# Side-chain choices in a minibinder for a mycobacterial dioxygenase subunit

A helix-borne tryptophan, with an arginine one turn away, marks this site on the small subunit of 3-phenylpropionate/cinnamic acid dioxygenase from Mycobacteriaceae. Beside that helix lie a strand and several loops.

The target sequence: MTAVDTTELLRLARVESAYRREAEQLDANRLADWYNWLHDDFRYEVPIPVTYGATGEAGYSERGVLAAETKPTIALWVDRLSEELIGSAYAENPPVRTRRFVTNVRVEPCGDDVLRVASNILLSWNQRGEPPVFATAERRDVLVDGGDGLLLRERRVLLDSDVVHLGHLRVIF

The 81-residue starting binder: SKFSMNEYVPALRESRSLNAINTLVWAATKRRDEGEDIGLSKEKIQEVIEVVEEIFEDFPDQYQEIRDESIEILEEIKEEQ

The two are predicted to dock like this:
């Protein structure tokens, strides 16, 4: 076992704290608070997971994505998500409950207040009368220290399954 | 939002994003249902339909129902303009 220095431990603790706050915000549908955590240059991408037929190799499409967002475009998606996840009291749009489990956080500093961070996420998607549905992914993030805390500048979500549940197309990982 | 609906169409073509299609269809449907101006002419809605078809050419089969539903909704909105 290699000893971990204090600076590395504090860096990891800061990142994990930010991710715990993020998951709490997203699971509670506090999307405005989550949005304010984003760096102005925010980019978000979820490539389409594919299995190449001849070899069976897992990969990601180079010709399209499930999601590609910037800070301006995600604002509109946040409005949409507020309706879709919160739902209505009426039967045709029941509320969605999500739960995010974020683990295996790995942090690489890249100078000048930039952190490259990998993490694993397990996300459950739940709606009344249906069994829960799960998705797993690796997230590859860029966080920036803005002086008042860490901001999310980039997220790339690498989904593990090439079969994606429709409800998971409508959540932020 | 910084985007008008007209500005969203070039962004959709550039990103080739399923989520961008879903968001645009949602926004158009919401405006129609609330009696508000969609923000797209009939001609521009037709352009969106063509962009949606183009984007989905390379998508796996599991997403093609979303294409069909998106186009059906956009066609309805177009005819109402």
């Amino acid at each position: 076992m290699t000893a971990v220095d204090t600076t590395e431990l504090l860096r990891l603790a800061r990142v994990e704290s930010a991710y715990r706050r993020e998951a709490e915000q997203l699971d509670a549908n506090r999307l405005a608070d989550w949005y304010n955590w984003l760096h102005d240059d925010f980019r978000y991408e979820v490539p389409i997971p594919v299995t190449y037929g001849a070899t069976g190799e897992a990969g990601y499409s180079e010709r399209g994505v499930l999601a590609a967002e910037t800070k301006p475009t995600i604002a509109l998606w946040v409005d949409r998500l507020s309706e879709e996840l919160i739902g209505s009291a009426y039967a045709e749009n029941p509320p969605v409950r999500t739960r995010r489990f974020v683990t295996n956080v790995r942090v690489e500093p890249c100078g000048d207040d930039v952190l490259r961070v990998a993490s694993n996420i397990l996300l459950s998607w739940n709606q009344r009368g249906e069994p829960p549905v799960f998705a797993t992914a690796e997230r590859r993030d860029v966080l920036v220290d803005g002086g008042d805390g860490l901001l999310l500048r980039e997220r790339r979500v690498l989904l593990d399954s090439d079969v994606v549940h429709l409800g998971h197309l409508r959540v932020i990982f | 939002s910084k985007f008008s609906m007209n500005e969203y169409v070039p962004a959709l073509r550039e990103s080739r994003s399923l989520n961008a299609i879903n968001t645009l269809v949602w926004a158009a449907t919401k405006r129609r249902d609330e009696g508000e101006d969609i923000g797209l002419s009939k001609e521009k809605i037709q352009e969106v339909i063509e962009v949606v078809e183009e984007i989905f050419e390379d998508f796996p089969d599991q997403y093609q129902e979303i294409r069909d539903e998106s186009i059906e909704i956009l066609e309805e909105i177009k005819e109402e303009q």

All structures and outcomes here were computed, so they reflect a model's assessment of the interface rather than measured binding. Each candidate was built from the parent, meaning the best design up to that point. All substitutions were in the binder.

## S17W

S17, in the binder loop before helix 2, rested against target A67 and hydrogen-bonded to the backbone of target A68. With tryptophan there, predicted binding was sharply reduced. The model could not place the binder with confidence, so the new contacts were unknown. An indole probably needed more room than there was so close to the strand.

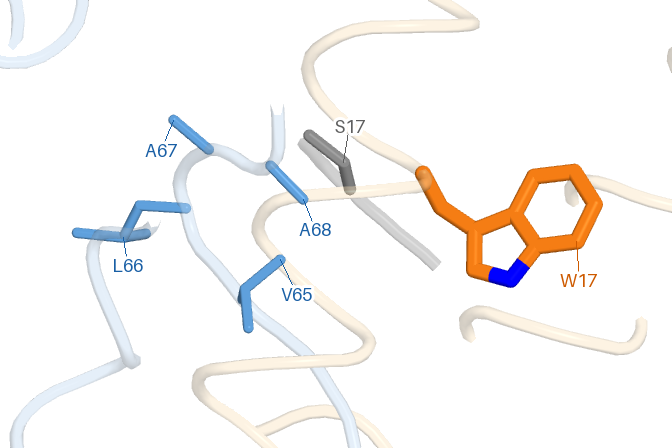
S17W overlaid on the parent's pose near target V65, L66, A67 and A68, with the old side chain gray, the new one orange and target residues blue. In every panel, a dashed line is a polar contact in that particular model; the text goes by what most predictions agree on, which may be fewer bonds.

## F56M

F56, in binder helix 3, had no consistent contact with the target. The methionine candidate was more likely to bind, by the model, and became the parent. M56 made no lasting contact either, so the interface did not explain the gain. A flexible side chain may have let the binder's helices settle differently.

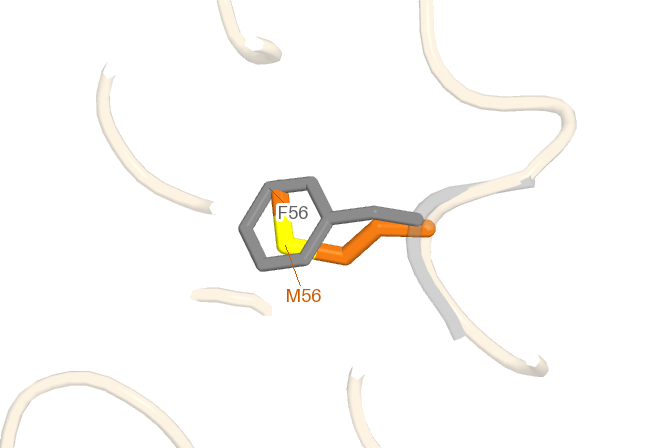
F56M, with no target residue near enough to be drawn.

## T23D and Q62V

T23, in binder helix 2, touched target L76 and hydrogen-bonded to target R80. Q62, in helix 4, hydrogen-bonded to the target backbone at D162 and V164. Together the substitutions reduced predicted binding.

D23 formed a salt bridge with target R80 and touched L76 and W77, but it also brought a negative charge near target E69. V62, unable to make side-chain hydrogen bonds, only grazed target V164. Either the repulsion or the lost bonds could have outweighed the salt bridge.

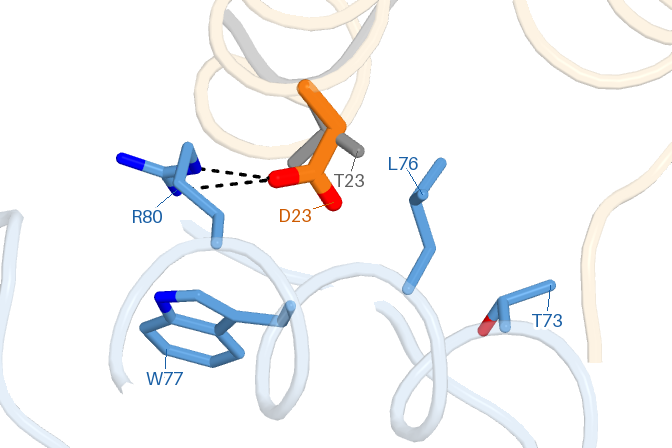
T23D with target T73, L76, W77 and R80.

## R16F

Binder loop residue R16 hydrogen-bonded to the backbone of target R63, despite their like charges, and paired backbone to backbone with target V65. Phenylalanine scored far below the parent in the model. F16 merely brushed target V65 and A68, and binder W26 lost contact with target D79. This loop position may have favored a polar side chain over a ring with little to bury against.

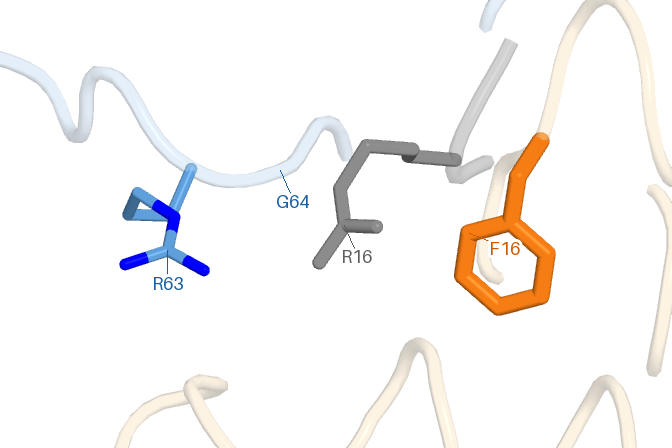
R16F beside target R63 and G64.

## T23N and V51E

T23 again started against target L76 and R80, while V51, in binder helix 3, had no regular target partner. Predicted binding improved, and both substitutions joined F56M in the parent.

N23 kept a hydrogen bond to target R80 and leaned on W77, and E51 stayed clear of the target. Binder F3 gained contact with target A75 and D79, and binder A11 with target T73, while R16 and S17 lost their hydrogen bonds to the target backbone. A neutral amide plausibly satisfied the arginine without repelling target E69, but neither substitution was tested alone.

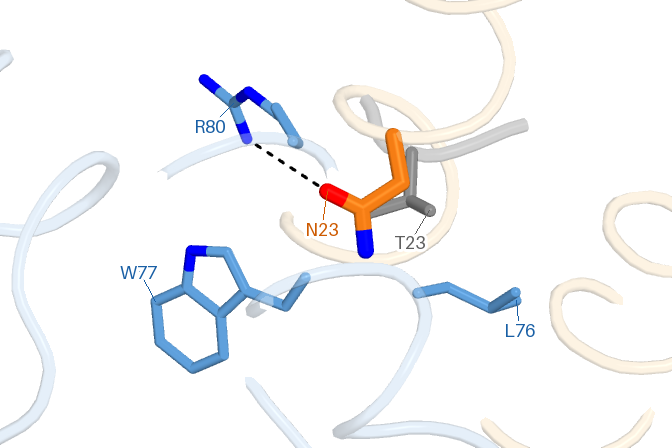
T23N with target L76, W77 and R80.

## Y8F and N19T

Y8, in binder helix 1, lay against target L76. N19, in helix 2, paired with the backbone of target L66, touched A67 and W77, and hydrogen-bonded to E69. The model judged this candidate much less likely to bind.

F8 still met target L76. T19 kept the hydrogen bonds but no longer reached target W77, and binder S1 and F3 lost contacts with the target helix. A branched threonine may have fitted poorly, though the missing tyrosine hydroxyl could also have mattered.

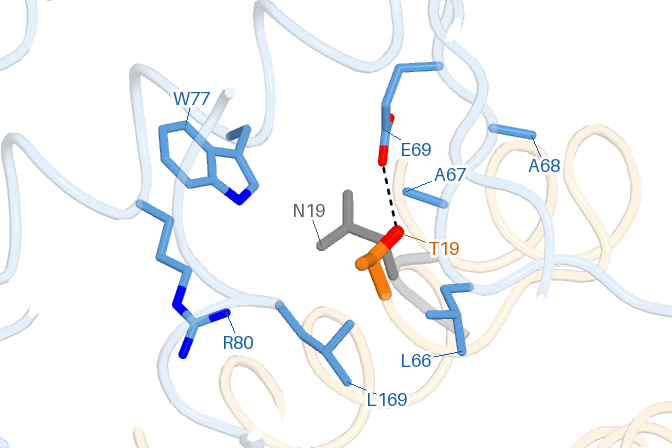
N19T among target L66, A67, A68, E69, W77, R80 and L169.

## S1W

The binder's N-terminal S1 hydrogen-bonded to target D79 and, through its backbone, to target E83. Tryptophan left predicted binding essentially unchanged, so the parent stayed. W1 found no stable contact, suggesting that those bonds at a probably mobile chain end were worth little.

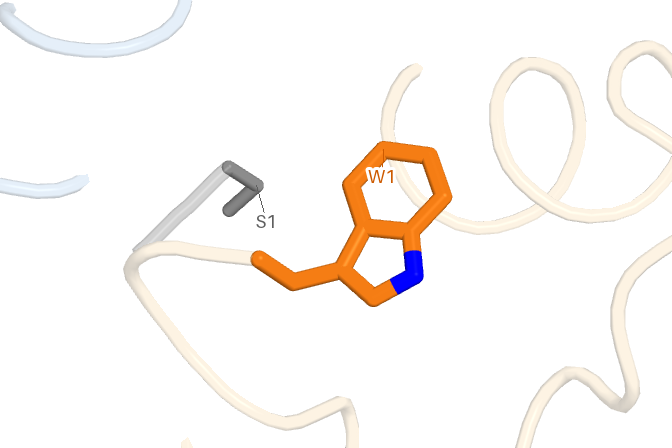
S1W with the old binder overlaid on the new pose and no target residue close enough to show.

## N22S and K30T

In binder helix 2, N22 lightly touched target R80 and L169, and K30 formed a salt bridge with target E83. The pair scored about level with the parent in the model and was not kept. S22 gained a hydrogen bond to target R80, while T30 fell out of contact. Either the salt bridge was dispensable or the new bond offset its loss.

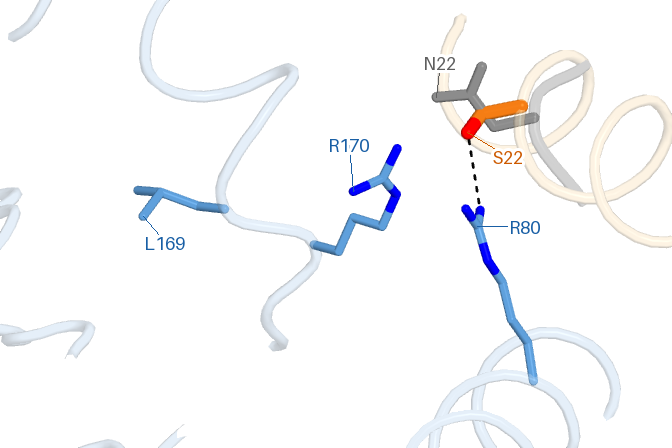
N22S near target R80, L169 and R170.

## L18V

L18, at the start of binder helix 2, made backbone hydrogen bonds with target V65 and L66 and nestled against L66 and L169. Shortening it to valine greatly reduced predicted binding. V18 retained the backbone bonds and the contact with target L66, but lost L169. Some N-terminal contacts also disappeared. Leucine's extra reach probably helped it cover both target leucines.

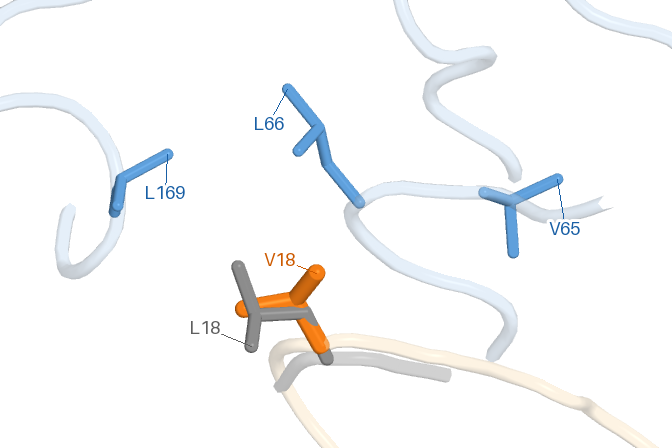
L18V with target V65, L66 and L169.

## N23M and F59Y

Binder N23 touched target W77 and hydrogen-bonded to R80, while binder loop residue F59 lay across target I48, G64 and V65. This candidate was less likely to bind, by the model.

M23 contacted target L76 and W77 but lost the bond to R80. Y59 stayed on target I48 and G64 and hydrogen-bonded to the V65 backbone. The binder's N-terminal contacts also rearranged. Losing a polar partner for the arginine was a plausible cost, although this pair alone could not establish that.

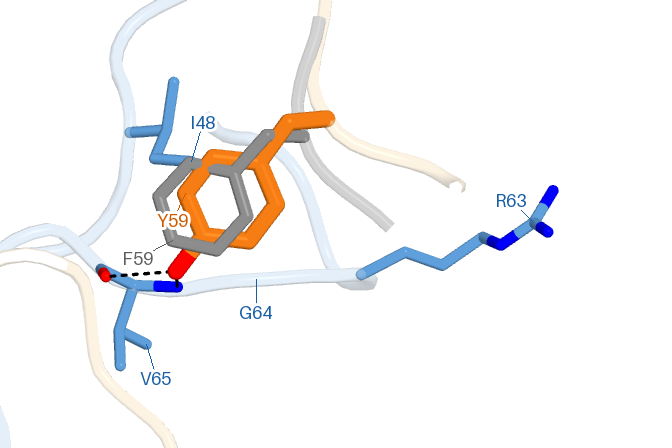
F59Y with target I48, R63, G64 and V65.

## L18H and N19H

Both binder residues paired with the target strand's backbone, with L18 also reaching target L66 and L169, and N19 meeting A67, W77 and E69. Predicted binding dropped with the two histidines.

The backbone pairing survived. However, H18 exchanged target L169 for G167, and H19 lost the hydrogen bond to target E69 while staying against W77. The rings apparently fitted without reproducing the original side-chain interactions, and either could have been responsible.

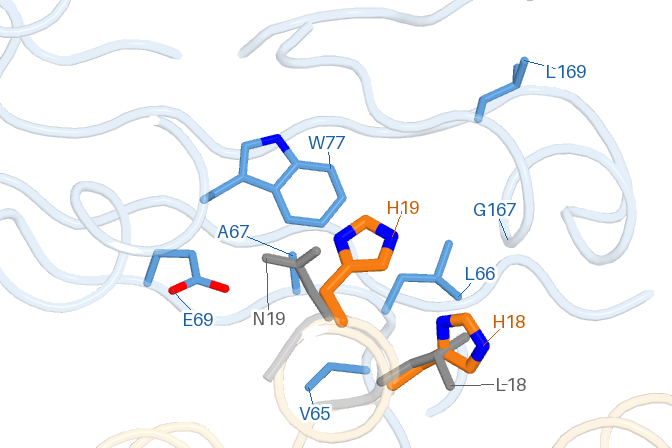
L18H and N19H among target V65, L66, A67, E69, W77, G167 and L169.

## R16L

In this parent, binder R16 only skimmed target V65. Leucine in its place made the design much less likely to bind, by the model. L16 had faint contacts with target R63, G64 and V65, and binder S1 and F3 lost interactions with the target helix. The arginine's sparse contacts did not explain so large an effect, which may have involved loop shape or overall charge.

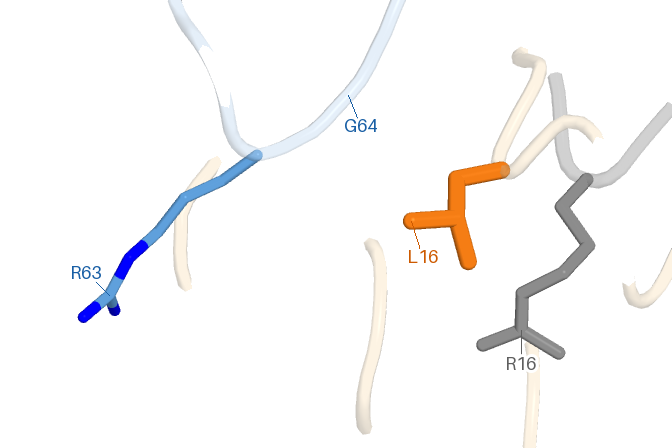
R16L beside target R63 and G64.

## R16V

Valine was next to replace binder R16 and its glancing contact with target V65. The prediction scored far below the parent. V16 touched target G64 and restored backbone pairing with V65, but S1 and F3 again lost contacts. Hydrophobic residues of different shapes had now all fared badly here, suggesting that arginine's charge or polarity mattered more than its visible contacts.

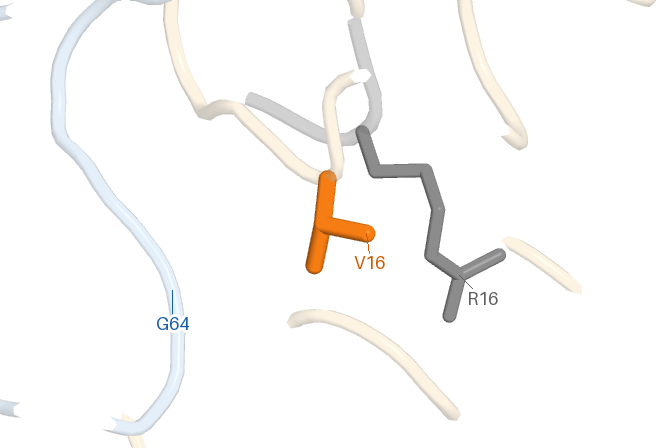
R16V next to target G64.

## K2I and I66V

Binder K2, near the N-terminus, grazed target D79, and binder I66, in helix 4, grazed target V164 and L169. Predicted binding held about steady, and the parent was retained. I2 remained marginally in touch with target D79, as did V66 with target V164 and L166. Both positions seemed too peripheral for these substitutions to matter.

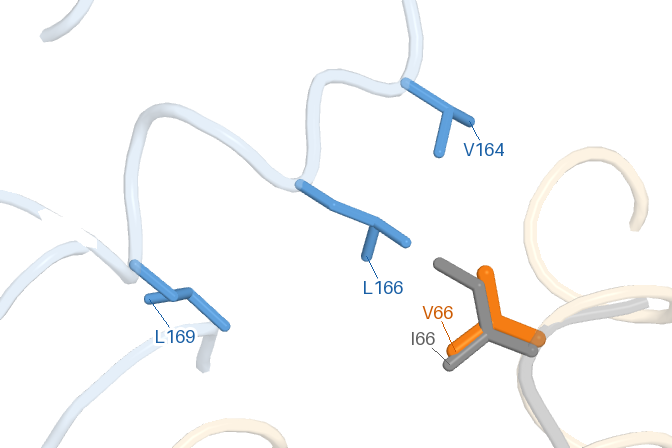
I66V near target V164, L166 and L169.

## F3H and S15G

Binder F3 covered target A75, L76 and D79. S15, in binder helix 1, touched target A68 and hydrogen-bonded to its backbone. The model found this candidate about as likely to bind as the parent, which remained in place.

H3 still met target L76 and D79, whereas G15 only brushed target V65 and A68. Binder Q62 gained a bond to the target V164 backbone, and S1 lost its bond to target D79. The smaller ring may have done enough, and the serine's bond appeared nonessential.

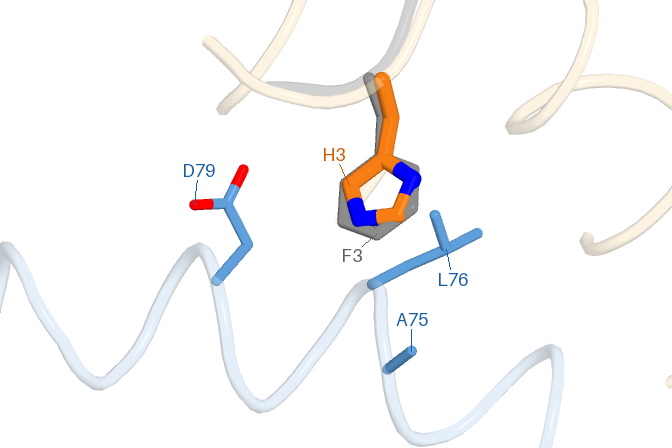
F3H with target A75, L76 and D79.

## N22A and D58A

Binder N22 sat at the edge of target R80 and L169, and D58, in binder helix 3, rested against target R63. With both changed to alanine, predicted binding was reduced. A22 touched target L169 and A58 still met R63, so the contacts gave no clear explanation. Removing polar groups near two target arginines may have weakened the electrostatic match.

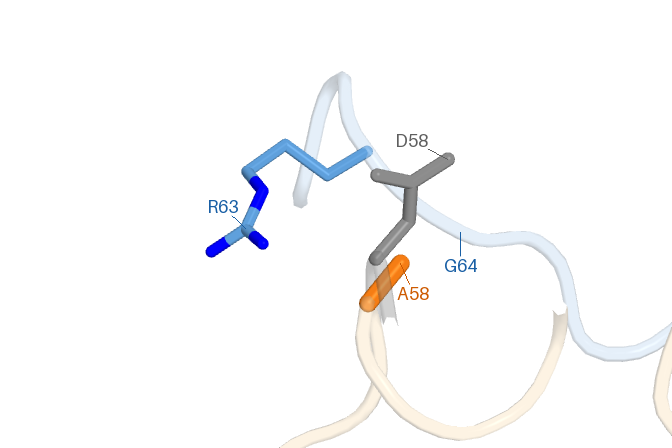
D58A beside target R63 and G64.

## Y8E and N19M

Binder Y8 contacted target L76, and binder N19 lay against target A67 and W77 while hydrogen-bonding to E69. This combination scored far below the parent in the model.

E8 traded target L76 for a salt bridge with R80. M19 kept its backbone pairing and touched target A67, E69 and W77, but could not hydrogen-bond to the glutamate. Binder F3 and A11 also lost contacts with the target helix. The new salt bridge evidently did not compensate, though the cost could not be assigned to one position.

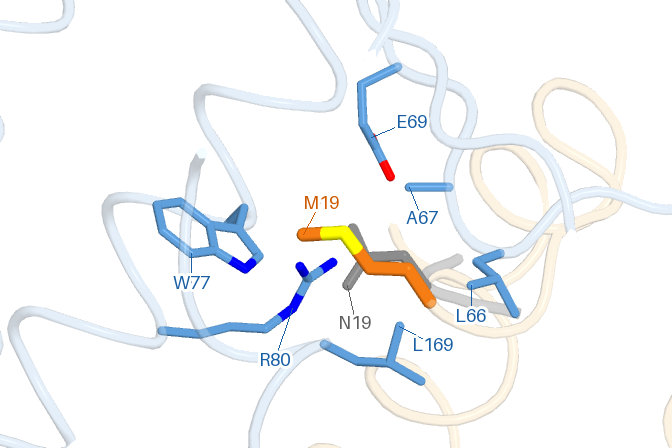
N19M among target L66, A67, E69, W77, R80 and L169.

## F59Y

Here the only substitution was at binder F59, whose ring spanned target I48, G64 and V65. Predicted binding was effectively unchanged, and phenylalanine stayed. Y59 kept the contact with target I48 and hydrogen-bonded to the V65 backbone, apparently an even trade. That pointed to N23M as the likelier cause of the earlier pair's decline.

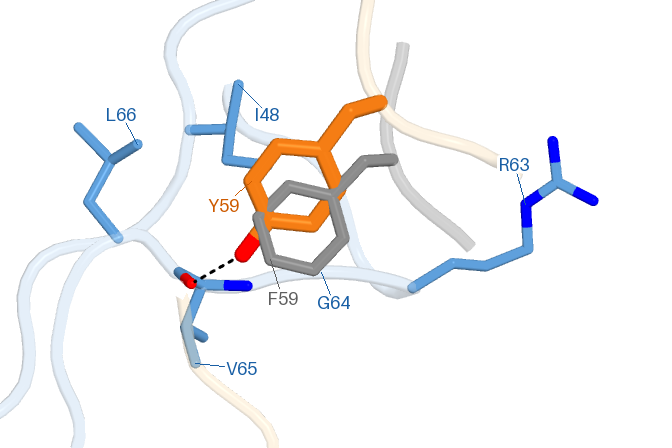
F59Y with target I48, R63, G64, V65 and L66.

## What the predictions favor on this target

The best design carried F56M, T23N and V51E. It was much more likely to bind than the starting design, by the model, and its predicted interface was confident.

Its sequence: SKFSMNEYVPALRESRSLNAINNLVWAATKRRDEGEDIGLSKEKIQEVIEEVEEIMEDFPDQYQEIRDESIEILEEIKEEQ

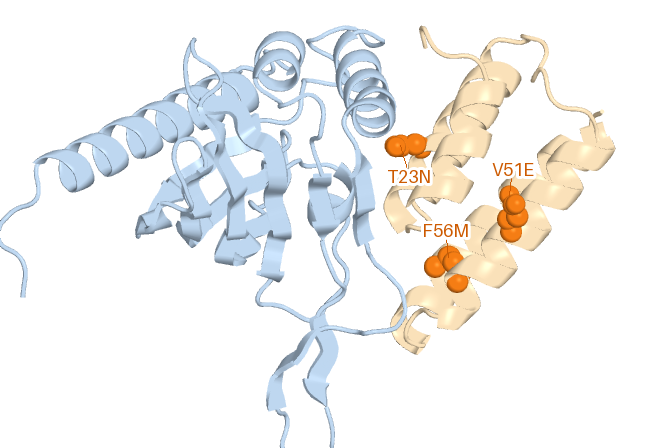
The final complex, with the target pale blue, the binder pale orange and side chains that differ from the start as orange spheres.

The predictions favored a binder with positions 18 and 19 paired to the target strand at V65 and L66. Position 18 did best with leucine, long enough to reach target L169. Position 19 suited asparagine, which met both target W77 and E69, although its replacements always came with another substitution. Position 23 appeared to want a neutral polar partner for target R80. In the preceding loop, the model preferred arginine at 16 and serine over tryptophan at 17.

Around that center, binder 59 accepted either phenylalanine or tyrosine against target I48. Binder W26, against target R80 and E83, and Y63, against target I48, L66 and V164, contributed contacts but were never varied. Binder positions 1, 2, 3, 15, 30 and 66 tolerated the substitutions tried, while the gain from M56 suggested that residues outside the interface also deserve attention.

The predictions argued against hydrophobic residues at binder 16, bulk at 17 and shortening at 18. With less certainty, they also discouraged an acid or methionine at 23 and stripping the polar groups from 22 and 58 together.